Shaping a minibinder against pyruvoyl-dependent arginine decarboxylase

A tyrosine in a loop, just past the end of a strand, is the landmark of this site on pyruvoyl-dependent arginine decarboxylase. Nearby runs a helix that mixes charged side chains with methionines.

The target sequence: MSWTTPKRAFIGAATAEGGTKLNAFDNALLKLGIGNVNLVKLSSVIPAHIEWMEKVHDVPIGMLLPTVYAHIESDEPGMTISAALGVGISKNNEGGLIYEYSGYCTKEEAEEMVRKMVEEGFRQRGWELGEFKVASAEITVKDKPAAAIAVVVMFPY

The starting binder, 86 residues long: MVTVTISRDDMRELMALMEQAGDGLEQFDWSRLRYRDDDGREGPLSREQQRELRVLIQRVGIQLYRDGSELFDSLDDYDSFTFRLP

This is the structural model for those sequences.
Amino acid sequence: MSWTTPKRAFIGAATAEGGTKLNAFDNALLKLGIGNVNLVKLSSVIPAHIEWMEKVHDVPIGMLLPTVYAHIESDEPGMTISAALGVGISKNNEGGLIYEYSGYCTKEEAEEMVRKMVEEGFRQRGWELGEFKVASAEITVKDKPAAAIAVVVMFPY
Amino acid sequence: MVTVTISRDDMRELMALMEQAGDGLEQFDWSRLRYRDDDGREGPLSREQQRELRVLIQRVGIQLYRDGSELFDSLDDYDSFTFRLP
């Protein structure tokens, strides 16, 4: 993988069920088009002038894919789980911040957490927030293990 | 209807776990907590009661985070916290 500054990004979220918690997580990644890659976890910064993709295309099997993600799994019937990603982009598009959260909560509650985290991150840096993007997913466990995941995926090309 | 009283130290641990995101609250030793019913009887929490309490704690943590860091500091003003479960 090249360690160059990413040029394009995708934000998304999904839920899935599976035979195990790990299978549910894998199935959620498949729904997002990133189930056949190796995720490389990134921290919280997004570069200037990123181009936002509507979906992930044409990723080779086994690609090392830089990703910020939150996830949670449960097999407890009746449990509601959610994951969210929030992205703040500075007003001058000079860069941005990514924050993730997941928990035993609704997706609205998870979104609220990431929004507050972005606001705090911008406040600490003295940056002015220009755009806020969010993705979230929620599932209540029924009779199979379930997962919720939210991601920001970054591509060098 | 029952109540569960959580010490300040346990509440601080729970808040730290909910901030980790994911299934952090499952790391708490829920066997430390006991219910108290209207007749004054006490007992261990059922799995359903633990699940319900986990959700309540998650919601409280989110609310405290929304209201700012000063509310987290106010946890020191109380020795314990009591939650009502159905």

Every structure and every change in binding described here is computed, not measured.

The landmark is target Y104. At the start, binder L25 and E26 meet it from a loop, and R54 and Q58 from the second helix. Further along, binder R59, I62, Y65 and R66 face the target's helix.

Step 1 is G22N/D23G, after which predicted binding remains comparable. In the binder's loop, N22 gains packing and a hydrogen bond with target H71 but gives up glycine's backbone-to-backbone bond with target S102. Position 23 still only grazes the target. Gain and loss may cancel, and we keep the starting design.

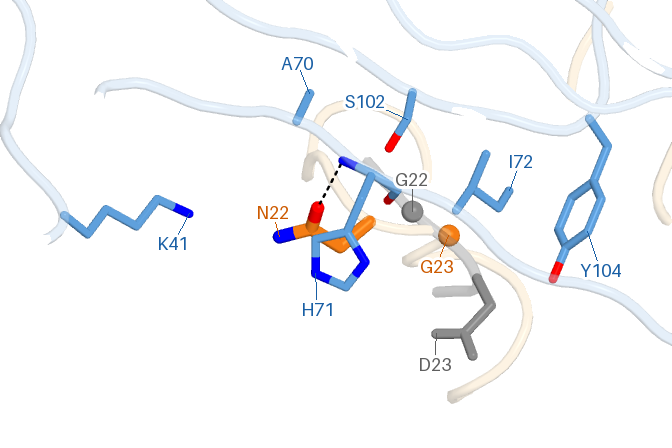
G22N/D23G near target H71, S102 and Y104, with old side chains gray, new ones orange and target residues blue. Only one of the repeated predictions is pictured each time, with dashes for its possible hydrogen bonds; the description keeps to bonds found in a majority of the models.

In step 2, what D23M/R51W does, basically, is sharply reduce predicted binding. Binder R51, in the second helix, had rested against target M79. Tryptophan may fit poorly there, but the variant cannot be placed reliably, so the cause stays open.

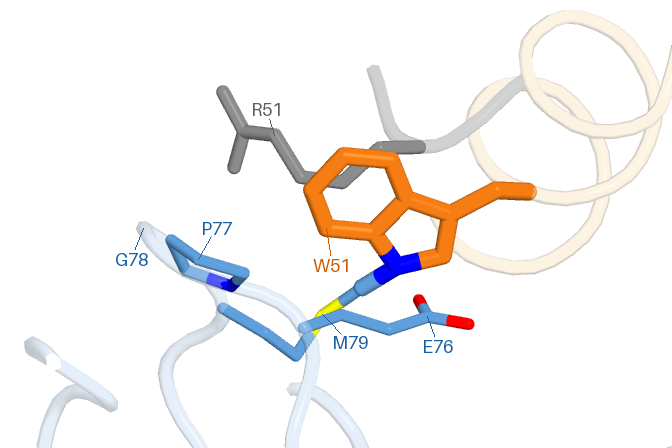
R51W beside target E76 and M79.

Following D23W/Q58M in step 3, the target is expected to be bound far worse than by the running best. No dependable complex emerges. The amide of binder Q58 had hydrogen-bonded to target Y101 and the Y104 backbone, a job methionine is ill equipped for, though the tryptophan may also contribute.

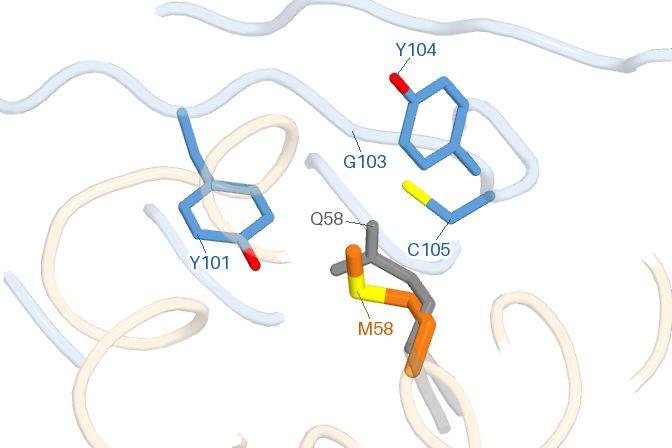
Q58M among target Y101, G103 and Y104.

In step 4, the binder with D23N/D73E is predicted to outbind the running best by a wide margin. Where D23 hardly made contact, N23 packs against target I72 and hydrogen-bonds to the backbone of target E73. Binder Y65 gains a bond to target E120, while some contacts with target Y101 and S102 lapse. The binder's own position 73, in its third helix, makes no steady contact, so the likelier cause is asparagine, which can donate hydrogen bonds as aspartate cannot. Both swaps carry forward.

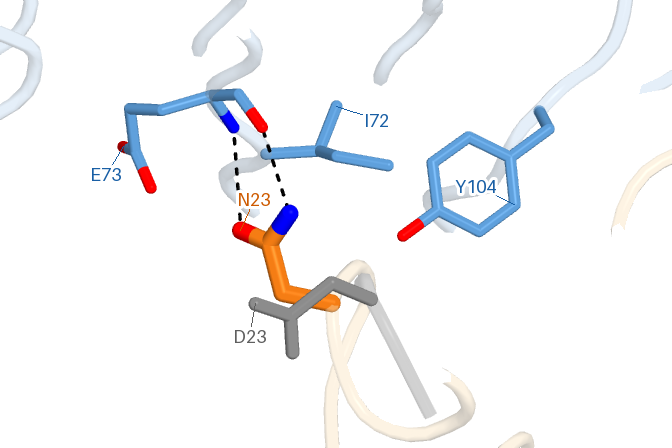
D23N with target I72, E73 and Y104.

Engineered into the running best in step 5, A21G tightens predicted binding. The loop glycine itself only brushes the target, but binder M18 and G22 recover their backbone bonds to target Y101 and S102, and N23 adds a bond to target Y104. Binder Y65 loses its bond to target E120. Glycine's flexibility plausibly lets the loop settle against the strand, and the swap stays.

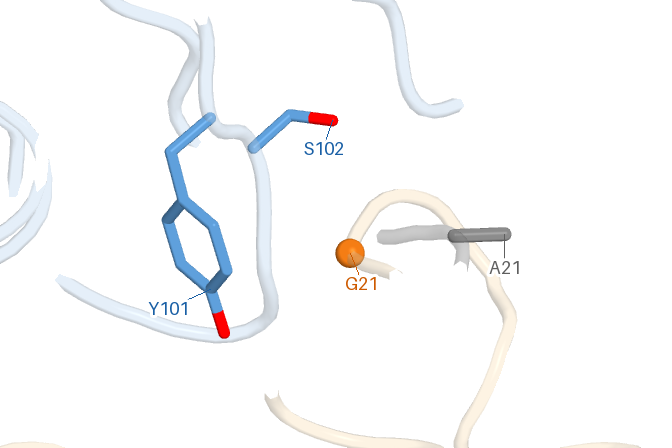
A21G by target Y101 and S102, with the old binder laid onto the new pose.

Step 6 is E26D/R36E/E42S/G68A, after which modelled binding improves. Binder D26 keeps its hydrogen bond and packing with target Y104, and the shorter acid no longer sits close to target E76, which probably eases repulsion. Binder strand positions 36 and 42 make no steady contact, and A68 skims target E120. Binder I62 and Y65 gain backbone bonds to target K116 as their packing shifts. No swap is isolated, and all four carry forward.

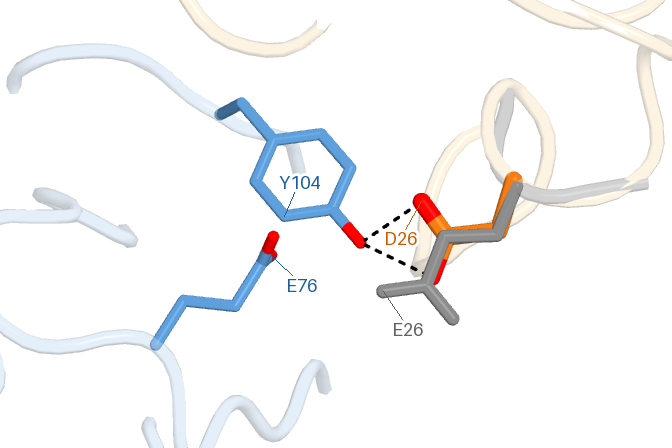
E26D with target E76 and Y104.

In step 7, what G21P/N23D does is greatly reduce predicted binding. P21 lies against target E100 and Y101, but D23 lacks asparagine's bonds to target E73 and Y104. This supports a role for the amide, although proline may also stiffen the loop unfavorably.

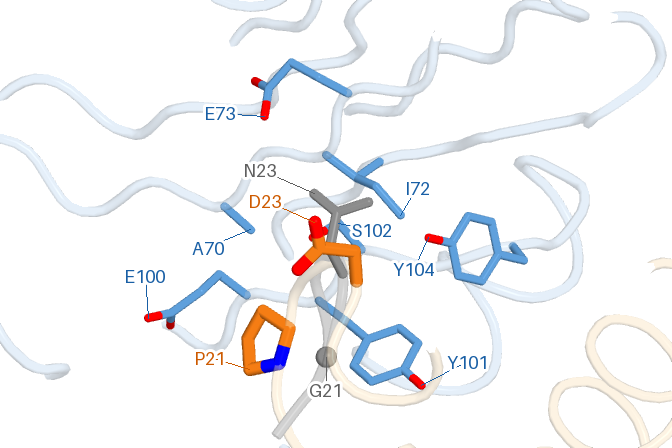
G21P/N23D near target I72, E73, Y101 and Y104.

Following M18I/R59D in step 8, the target is predicted to be bound far worse than by the running best. I18, in the binder's first helix, retains the backbone bond to target Y101. At binder position 59, however, a salt bridge with target E109 becomes a meeting of two acids, the likelier culprit. Hydrogen bonds to target K116 and E120 also disappear.

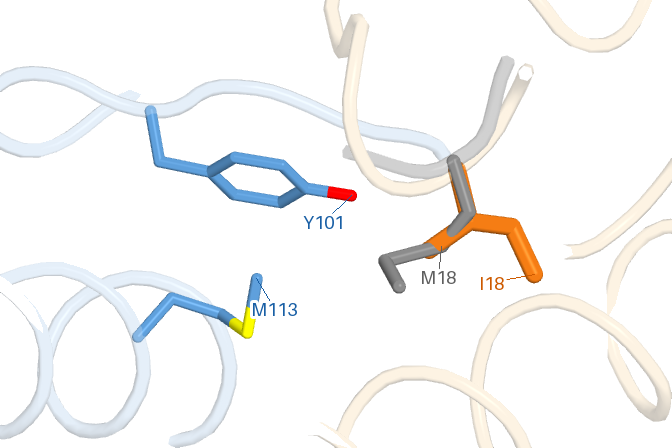
M18I with target Y101 and M113.

In step 9, the binder with R59D/R66F is expected to underperform the running best. D59 again faces target E109. Binder loop position 66 trades a backbone bond to target R123 for packing against E112, M113 and K116 on the target's helix. That packing might explain why the loss is milder than in step 8, but the variants also differ at position 18.

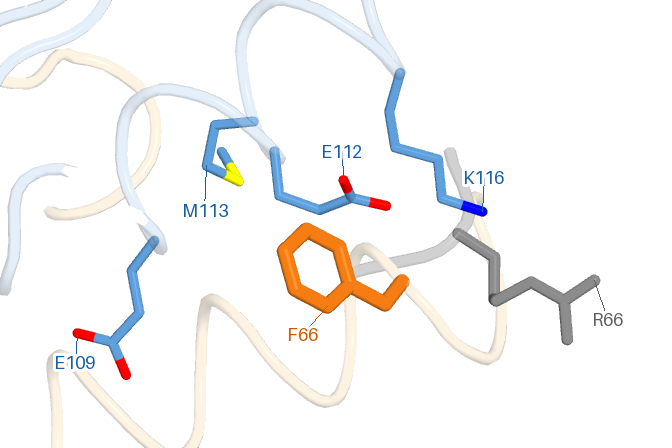
R66F by target E112, M113 and K116, with the old binder laid onto the new pose.

Engineered into the running best in step 10, M18E/L25A/R54K/R59Y greatly loosens predicted binding. Tyrosine cannot reproduce binder R59's salt bridge with target E109, and lysine may not match R54's reach to target E76 and Y104. Without a trustworthy structure, these remain guesses.

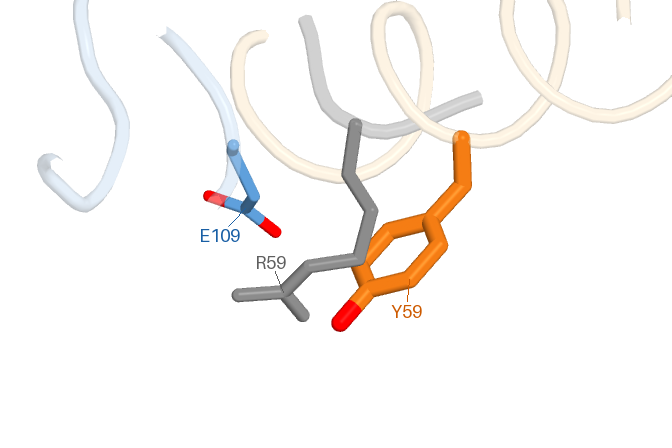
R59Y opposite target E109, with the variant laid onto the earlier pose.

Step 11 is E19K/L25K, after which computed binding deteriorates severely. Binder E19, in the first helix, had only grazed target Y101 and M117, as L25 had target Y104. The variant's placement is uncertain, and such light contacts do not explain the loss.

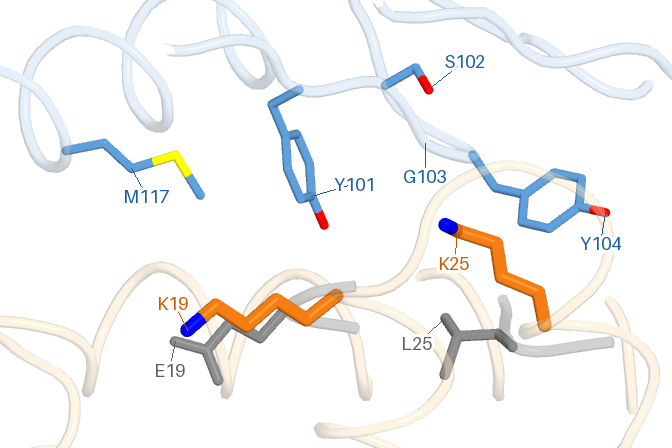
E19K/L25K near target Y101, Y104 and M117, with the variant laid onto the earlier pose.

In step 12, what L25I/R59A does, basically, is cut predicted binding steeply. I25 packs against target Y104, but A59 scarcely reaches target E109. No repelling acid is introduced this time, which suggests that losing the salt bridge is costly in itself.

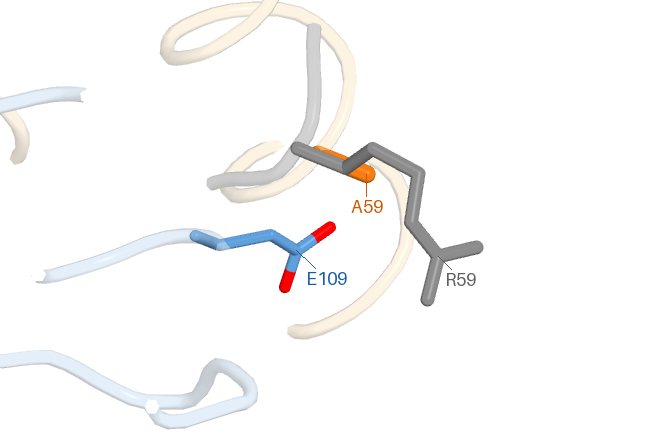
R59A opposite target E109.

Following N23R/R54Y/Q58L/D67W in step 13, the target is expected to be bound far worse than by the running best. The swaps remove two hydrogen-bonding amides and two salt bridges, from binder R54 to target E76 and from binder loop residue D67 to target R123. No reliable complex results, and the blame cannot be divided.

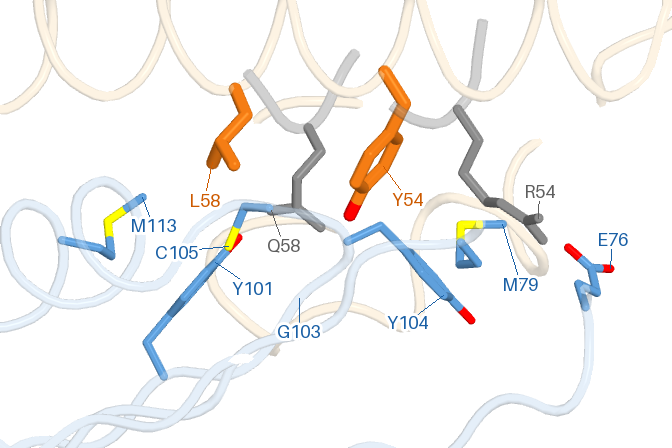
R54Y/Q58L near target E76, Y101 and Y104.

In step 14, the binder with N23D/I62Q/Y65F/D67Y is predicted to fall far short of the running best. Its position on the target is unresolved. Besides altering binder positions 23 and 67 again, it puts a polar group where I62 packed against target Y101 and C105, and removes the hydroxyl of Y65, a residue that had bonded to target E120. Any of these could matter.

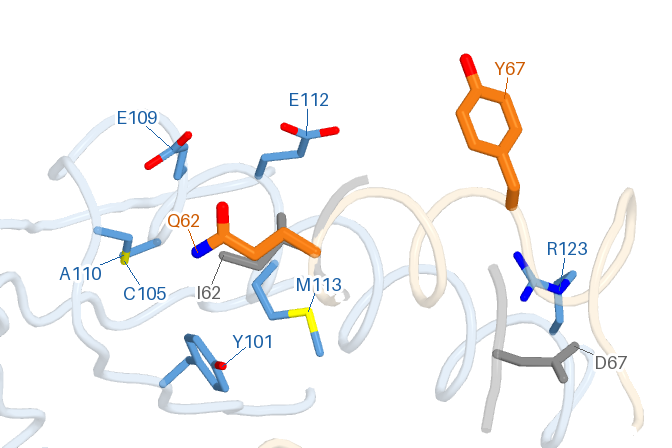
I62Q/D67Y near target Y101, C105 and R123, with the variant laid onto the earlier pose.

Engineered into the running best in step 15, D26L/I62V loosens modelled binding. L26 still lies against target Y104 but loses the hydrogen bond. The smaller V62 touches target E109 and M113 while giving up Y101, C105, E112 and K116. Either loss could account for the result.

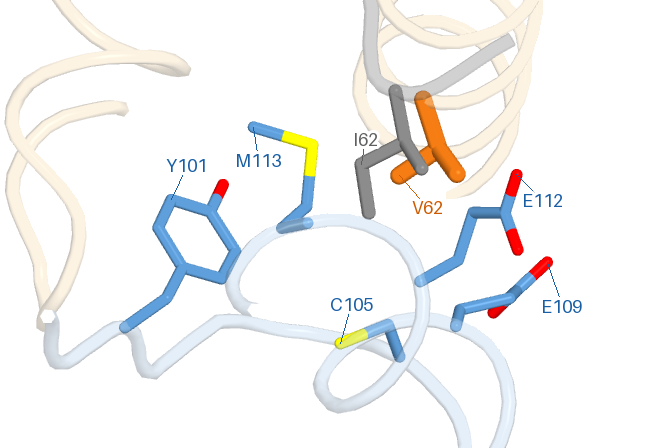
I62V among target Y101, C105, E109 and M113.

Step 16 is V55A/Q58D, after which predicted binding deteriorates. In the binder's second helix, A55 loses valine's contact with target M79, while D58 keeps glutamine's bonds to target Y101 and Y104. The cost may come from lost hydrophobic packing or from partly burying a charge.

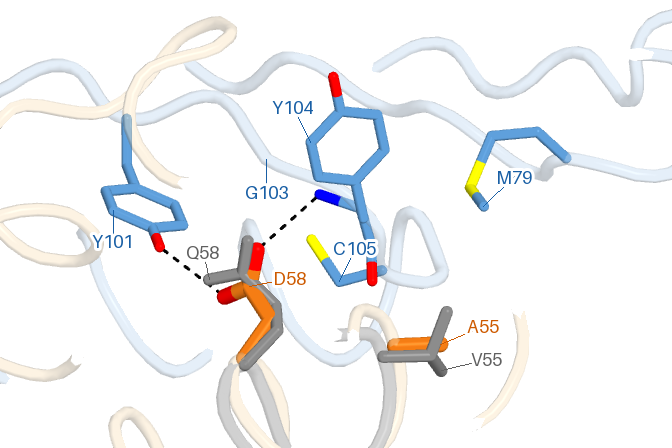
V55A/Q58D with target M79, Y101 and Y104.

The overall best is the design from step 6, carrying A21G/D23N/E26D/R36E/E42S/G68A/D73E and predicted to bind far better than the start.

Its sequence: MVTVTISRDDMRELMALMEQGGNGLDQFDWSRLRYEDDDGRSGPLSREQQRELRVLIQRVGIQLYRDASELFESLDDYDSFTFRLP

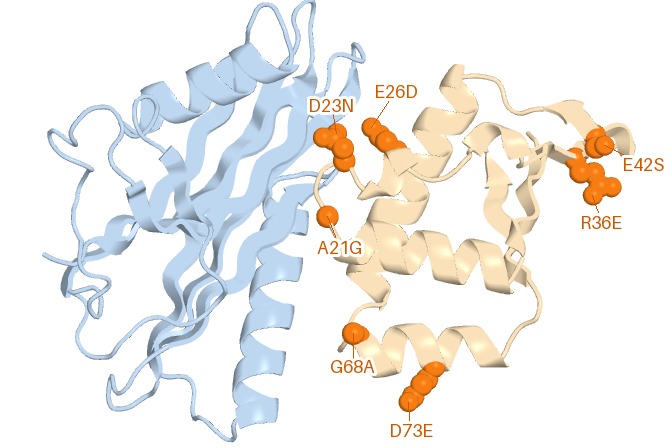
The whole final complex, with the target pale blue, the binder pale orange and side chains that differ from the start as orange spheres.

What does this target want? In the binder's loop, the predictions favor glycine at 21, a neutral amide at 23 to bond with target E73 and Y104, and a short hydrogen-bonding side chain at 26. On the second helix, they favor arginines at 54 and 59 opposite target E76 and E109, glutamine at 58 between the target's tyrosines, and enough hydrophobic bulk at 55 and 62, supplied by valine and isoleucine. Binder Y65 and D67 extend the interface along the target's helix. Only A21G is tested alone, so the other preferences are inferred from combinations. On that evidence, the predictions argue against acids at binder positions 23 and 59, proline at 21, smaller side chains at 55 and 62, and trading hydrogen bonds or salt bridges for hydrophobic bulk.